# Mutating a minibinder against a phage tail protein

The target is a phage tail protein from Gammaproteobacteria.

Target sequence: MKALQNLTDLFKTHIVDAKSFDSWAEDGAIFCTQGDEIDGFEVEYTAIIFVQNASLNPDNLFMHIVSWLNKYDQHRSEKGLAMPTFAVERLDQGRYDIKLKLDIREEYNLIEDEQGDWKQAGDLYRCDNQFEAAVDEDELGELVYFVGHENDLPCQNSR

Starting binder sequence: SLTPEQYMAEMIRTVGQVFEVMARVKAAAGAGDQASARSLWRRKNELLRKLRRLKRFYKRAIRAQ

Predicted structure:
Amino acid sequence: MKALQNLTDLFKTHIVDAKSFDSWAEDGAIFCTQGDEIDGFEVEYTAIIFVQNASLNPDNLFMHIVSWLNKYDQHRSEKGLAMPTFAVERLDQGRYDIKLKLDIREEYNLIEDEQGDWKQAGDLYRCDNQFEAAVDEDELGELVYFVGHENDLPCQNSR
Amino acid sequence: SLTPEQYMAEMIRTVGQVFEVMARVKAAAGAGDQASARSLWRRKNELLRKLRRLKRFYKRAIRAQ
């Protein structure tokens, strides 16, 4: 749950004076292809961050949230994910309660690794969370390259 | 179990399906069709997992020759 941790760290970096910080996931789901071996899987969840009695400027926090989305989760519209929602309650002395909610999708890949802790079909693997990577673009490119290279396709050798 | 050639043929077909689905994801997202984009994105991820499986099985079939 790399996105939840990264987003929690963002809040803790920019909110240094609060009574409490709580973060958790709700309504989690695992999507996989069932079979004799694990090929990888996807998790979907609602990330919740709740900060109580914080001394902050909510508008500045919103700037940091937008910046985080642009840097770490650029494909939300393609994933069909709604933008974050929030609730803010103003308290005394420029203090606030803030609750952030956003749906997150994280892809998990199994990578062959001699130091891995997951054994299947005689090989060792590690589970890799690909949230911060441009996972689809990089992985697809590697798979296409593999197919083209191993096939010795005529278009590789012509023109 | 399949031959290396059969695994590779299926990988080629599956790559084509990924590109087709990715084009549909972009069209749905551009149209603001959130439900379709979400469903198509999941289908693309299913196809990518299938490609990982096919690559793994191809490599095993090659090692067994």

Every structure here is computed, and every effect on binding is judged from those modelled interfaces rather than measured.

1. True or false: L48->M, R52->L and R56->K, all on the binder's second helix, would boost its affinity. Prediction: false; affinity stays about level, and the starting design remains the parent, the best design so far. M48 keeps target L140 and reaches target E139. L52 gives up a hydrogen bond to target N109 and a salt bridge to target E139, but gains a nonpolar contact with target L143. K56 preserves the salt bridges to target E37 and D39, suggesting that either positive side chain can serve there.

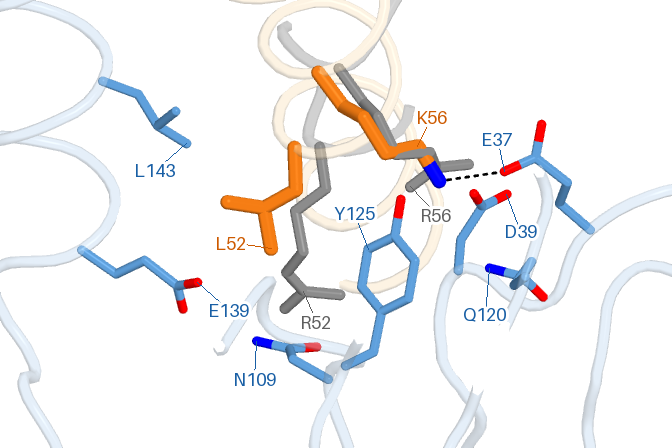
R56->K and R52->L near target E37, D39, N109 and E139, with old side chains gray, new ones orange and target residues blue. Here and below, any dashes link polar atoms that lie close in one sampled model; a bond that most other predictions lack is treated as absent in the text.

2. Can you tell me whether F19->R, V21->A and N45->S make this a weaker binder? Prediction: not weaker, just about equivalent, so the parent stays. On the first helix, R19 only grazes target L140 and V144, where phenylalanine sat snugly, and position 21 has no steady contact either way. On the second, S45 keeps the hydrogen bond to target E107 but loses the one to target E42. New contacts from binder I12 and V15 may offset these losses.

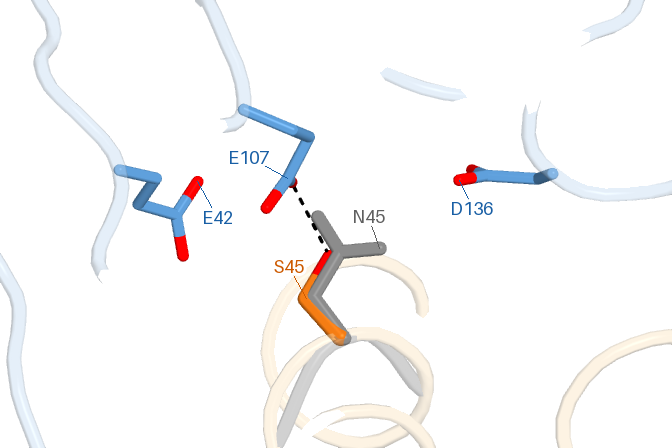
N45->S beside target E42, E107 and D136.

3. Can V15->T, F19->Y, R49->Y and R56->E be regarded as beneficial for binding? Prediction: no, they are strongly detrimental and are discarded. T15 and Y19 change few contacts. Y49 trades a salt bridge with target E107 for a hydrogen bond to the backbone of target F41. E56 loses all steady contact, including the bridges to target E37 and D39. Placing a negative charge by those acids is a likely cause, though it is not tested alone.

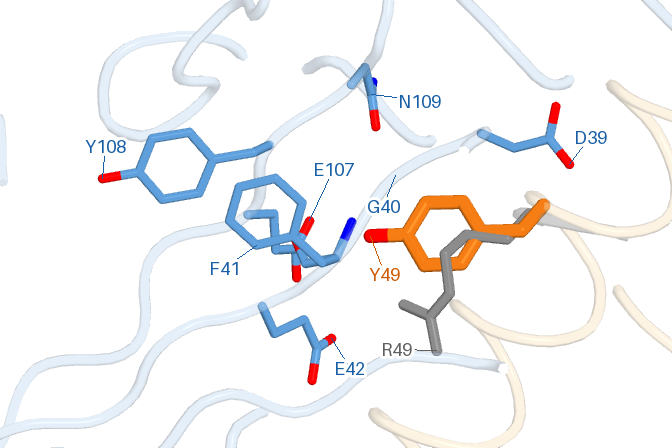
R49->Y among target D39, G40, F41 and E107.

4. Judge the M8->E design: does binding drop? Prediction: no, it holds steady, and the parent stays. Near the start of the first helix, methionine rests against target V147 and N151. Glutamate leaves the valine and hydrogen-bonds to the asparagine. Binder I12 picks up target V147, which may explain why the mutation costs so little.

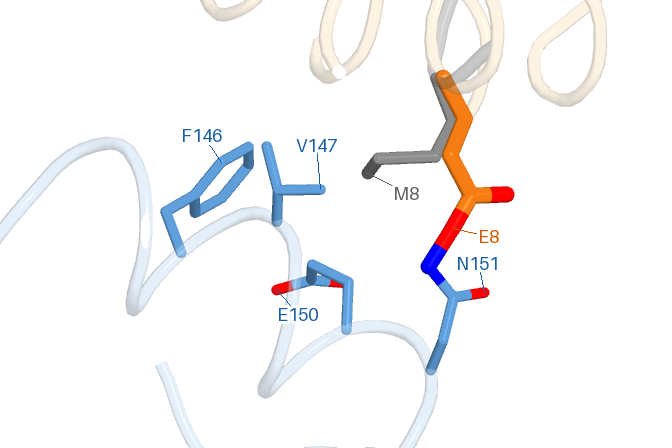
M8->E near target V147 and N151.

5. True or false: the R53->Q design binds less tightly than the parent. Prediction: true, it binds less tightly and is set aside. Glutamine still lies against target D39, but a neutral hydrogen bond replaces arginine's salt bridge. With no other mutation present, the positive charge itself appears to matter on this part of the second helix.

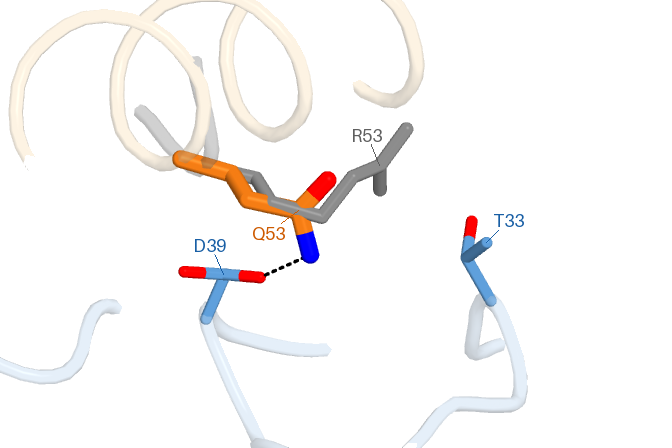
R53->Q beside target T33 and D39.

6. True or false: R42->F would boost affinity. Prediction: false; affinity goes down, so R42 stays. The arginine touches target F31 and pairs with target E44, despite the like charge of target R105 nearby. Phenylalanine meets target F31, E42 and R105 but cannot form a salt bridge, and binder R49 switches from target E107 to E42. The ring's added contact apparently fails to repay the lost charge pair.

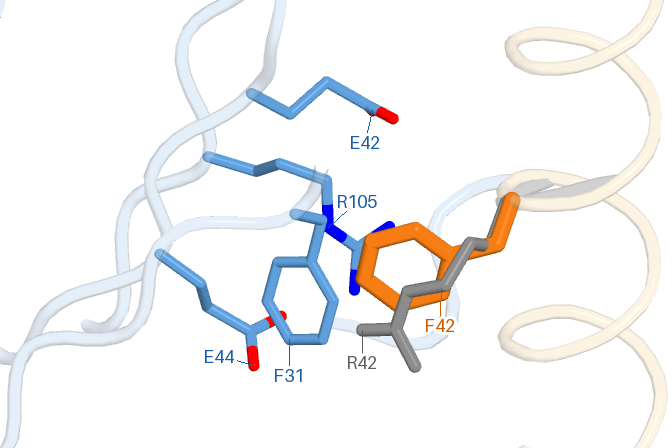
R42->F among target F31, E42, E44 and R105.

7. Might R49->K, R52->N and R63->Q make this a weaker binder? Prediction: not weaker, just equivalent, and the parent is unchanged. K49 retains the salt bridge to target E107. N52 leaves target N109, but hydrogen-bonds to target E139 and touches target L143. Q63, near the binder's end, loses its bridge to target D123, which suggests that this outlying pair is dispensable.

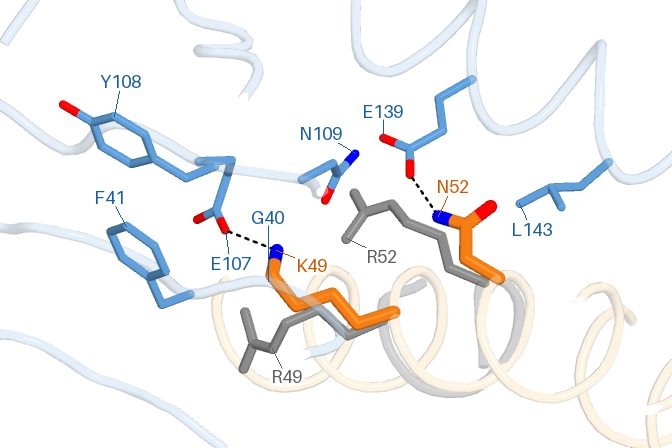
R49->K and R52->N near target G40, E107, N109 and E139.

8. Can M8->E, F19->R, R38->A and K55->L be regarded as helpful for engaging the target? Prediction: no, together they are inconsequential and are not kept. E8 has no steady partner, R19 holds target V144 but not L140, and L55 shifts from target F146 to P154. A38 loses the salt bridge to target E44 while keeping a backbone hydrogen bond to target R105. It also removes a positive charge close to that arginine, so loss and relief may cancel.

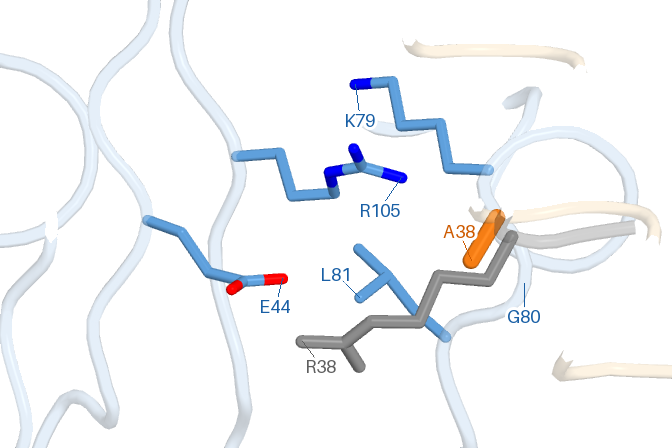
R38->A near target E44 and R105.

9. Judge the design with R38->V, L51->A and R60->Q: does binding drop? Prediction: yes, it drops steeply, and the parent stays. In the parent, R38 pairs with target E44, L51 covers target L143, and R60 bonds to target E37 and Y125. The mutant cannot be placed reliably on the target, so there are no new contacts to explain the result. Removing two charges and shrinking a hydrophobic side chain may be too much at once.

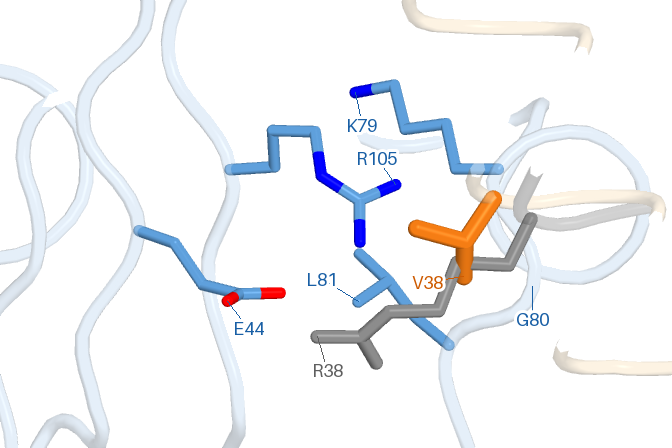
R38->V with target E44, K79 and R105.

10. True or false: the design with V25->I, Q34->R and R52->N binds less tightly than the parent. Prediction: false; it binds more tightly and becomes the new parent. I25 keeps target E78 with a larger side chain, and R34 extends from target G80 to A82. N52 gives up its bonds to target N109 and E139. Meanwhile, target E107 gains a hydrogen bond from binder W41 and loses its bridge to binder R49. A closer fit around target E78 to A82 is plausible, but no single mutation can take the credit.

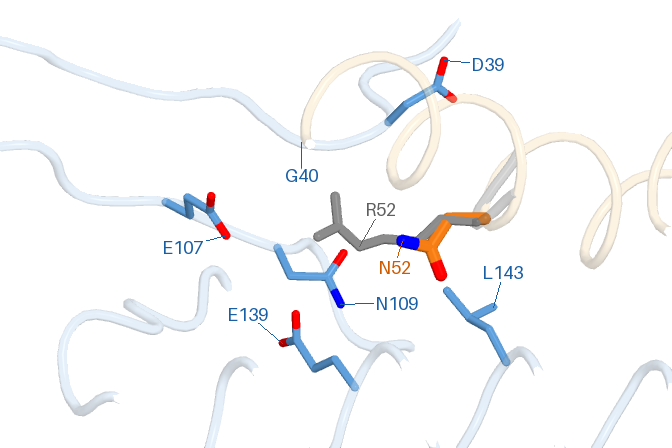
R52->N near target N109, E139 and L143.

11. True or false: V18->L, K55->V and Y58->W would raise affinity. Prediction: false; affinity stays level, and none is carried forward. L18 only brushes target L140 despite its greater size. V55 and W58 both remain against target F146, although W58 lacks tyrosine's hydrogen bond to target E150. That phenylalanine seems to accept several kinds of nonpolar neighbour.

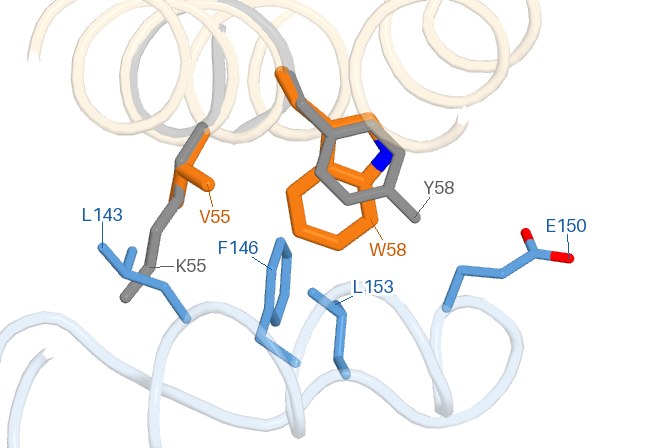
Y58->W and K55->V around target L143, F146 and E150.

12. I wonder whether you can tell me if N45->S alone weakens the binder. Prediction: not weaker; stronger, in fact, and this design becomes the parent. Asparagine hydrogen-bonds to target E42 and E107. Serine rests against target E42 and bonds to target R105 and E107, while binder R38 loses both its backbone bond and its like-charge approach to target R105. A smaller polar group may fit these strands better. Design 2 includes the same mutation without a gain, so the benefit seems to depend on the rest of the sequence.

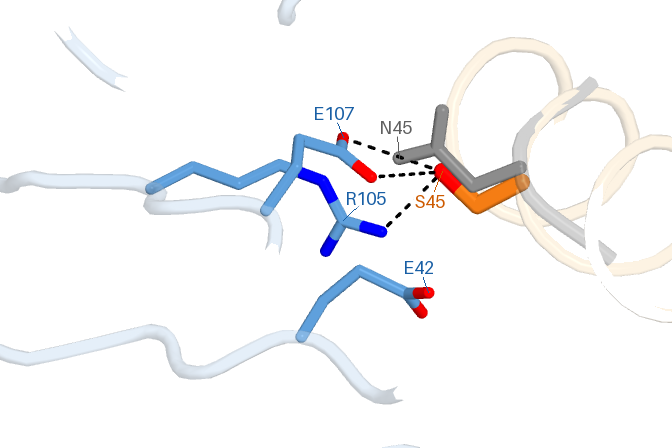
N45->S beside target E42, R105 and E107.

13. Can V15->P, I25->L, R38->Q and Y58->F be considered beneficial? Prediction: no, they are highly detrimental to binding, and the parent stays. P15 touches target V144, but proline lacks the backbone NH that a helix needs. L25 loosens from target E78, Q38 reduces the bridge with target E44 to a hydrogen bond, and F58 leaves target F146 and E150. Contacts of binder M11 and M22 also change, consistent with a distorted first helix, though proline's role is not isolated.

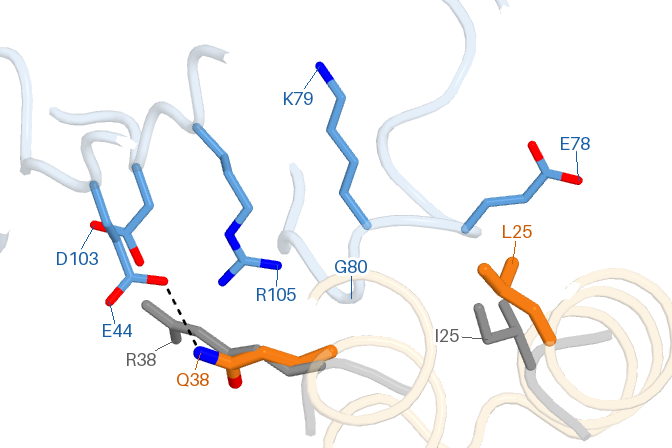
R38->Q and I25->L near target E44, E78 and R105.

14. Judge the design with F19->R, M22->K, N52->R and K55->R: does binding drop? Prediction: no, it climbs, giving a new parent. K22 keeps methionine's contact with target L140 and adds a salt bridge to target E137. The restored R52 bridges to target E139 and hydrogen-bonds to target N109 and the backbone of target D39. R55 covers target L143 as well as F146, while R19 merely skims target V144 and Q156. Long, positively tipped side chains probably suit this hydrophobic patch bordered by acids, though the gain belongs to the set.

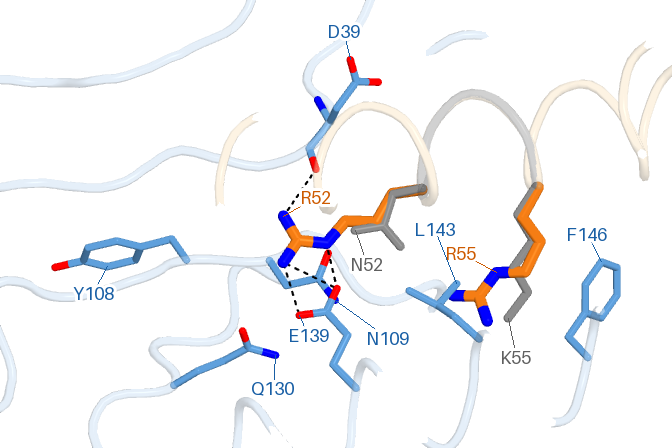
N52->R and K55->R among target D39, N109, E139, L143 and F146.

15. True or false: the design with I25->L, R53->L, R56->M and K59->R binds less tightly than the parent. Prediction: true, far less tightly, so it is dropped. L25 still meets target E78, while R59 retains little contact with target F146. L53 lies against target I38 and D39 without a salt bridge, and M56 loses the bridges to target E37 and D39. As in design 5, withdrawing positive charge from this acidic loop is the likely cost.

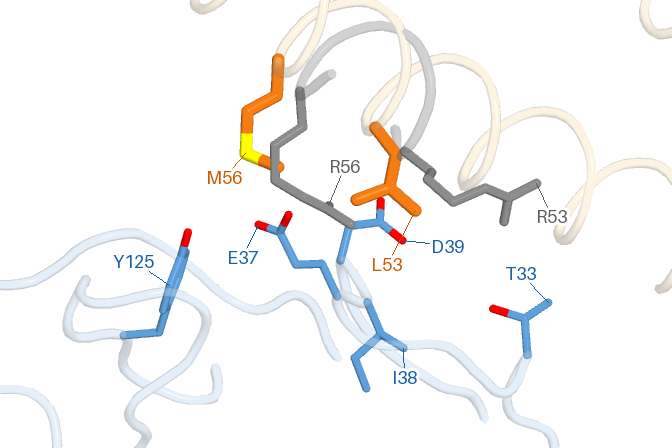
R56->M and R53->L beside target E37, I38, D39 and Y125.

16. True or false: W41->H, R49->S and R56->H would boost affinity. Prediction: false; affinity falls sharply, and the parent stays. The smaller H41 gains a hydrogen bond to target R105 but loses target H75 and E107. S49 replaces arginine's contacts, including a bridge to target E42, with a hydrogen bond to target D39. H56, probably uncharged, no longer pairs with target E37 or D39. Lost reach and lost charge may both contribute.

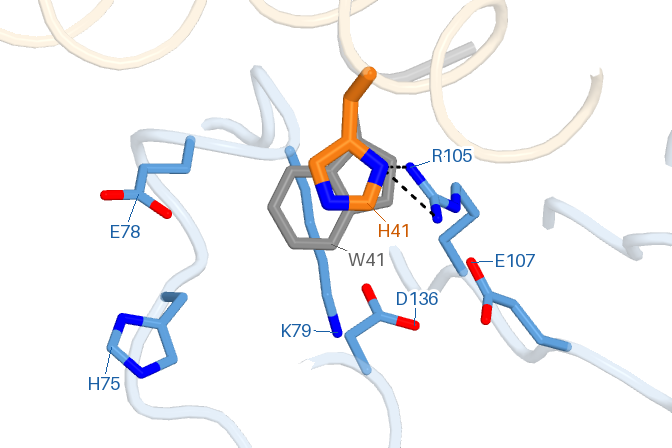
W41->H among target H75, E78, K79, R105 and E107.

17. Would you say that R49->M, L51->F and R52->W make this a weaker binder? Prediction: yes, a much weaker one, and the parent stands. F51 spreads from target L143 to F146 and V147, and W52 also reaches target L143 and F146. However, M49 loses the bonds to target T33 and E42, and W52 loses those to target D39, N109 and E139. The extra hydrophobic contact apparently cannot replace this polar network. Since earlier designs tolerate losing R52, suspicion falls on the loss of R49 or on the added bulk.

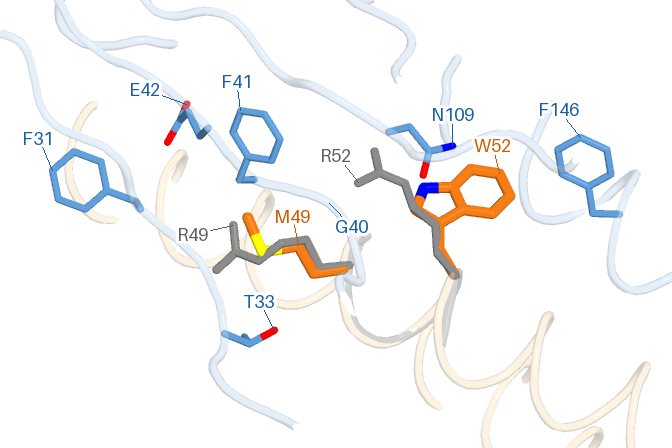
R49->M and R52->W near target T33, G40, E42, N109 and F146.

The best design overall is design 14, predicted to bind far better than the start. It carries F19->R, M22->K, V25->I, Q34->R, N45->S and K55->R, with position 52 returned to arginine.

Final binder sequence: SLTPEQYMAEMIRTVGQVREVKARIKAAAGAGDRASARSLWRRKSELLRKLRRLRRFYKRAIRAQ

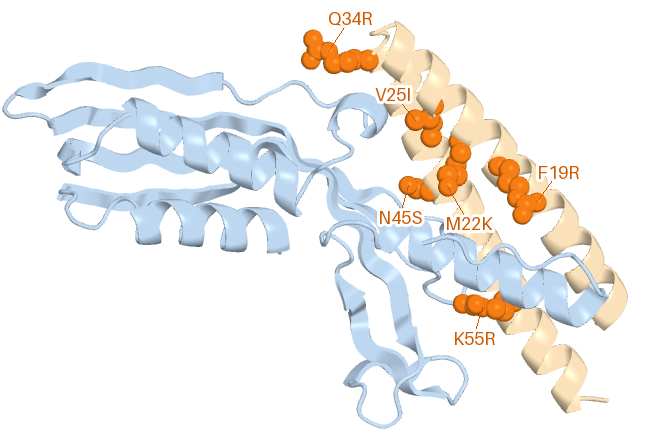
The whole final complex, with the target pale blue, the binder pale orange and side chains that differ from the start as orange spheres.

What, then, does this target want? Above all, the predictions favor long, positive side chains along the binder's second helix. Binder R53, R56 and R60 face the acidic loop at target E37 and D39, while binder R42, R49 and R52 pair with target E44, E42 and E139, respectively. Single mutations support R42 and R53; the evidence for the others comes from combinations. Lysine appears acceptable at binder positions 49 and 56, and position 52 is more forgiving.

Against the target's strands, the predictions favor a small polar serine at binder position 45, with the large W41 kept beside it. Binder I25 and R34 cover target E78, G80 and A82. The hydrophobic face formed by target L140, L143, F146 and V147 is met by binder M11, V18, L51 and Y58, along with the carbon chains of binder K22 and R55.

The predictions argue against neutralizing or reversing the charge at binder positions 42, 49, 53 and 56, even in exchange for more hydrophobic contact. Less directly, they also warn against proline within the first helix and against shrinking W41 or L51.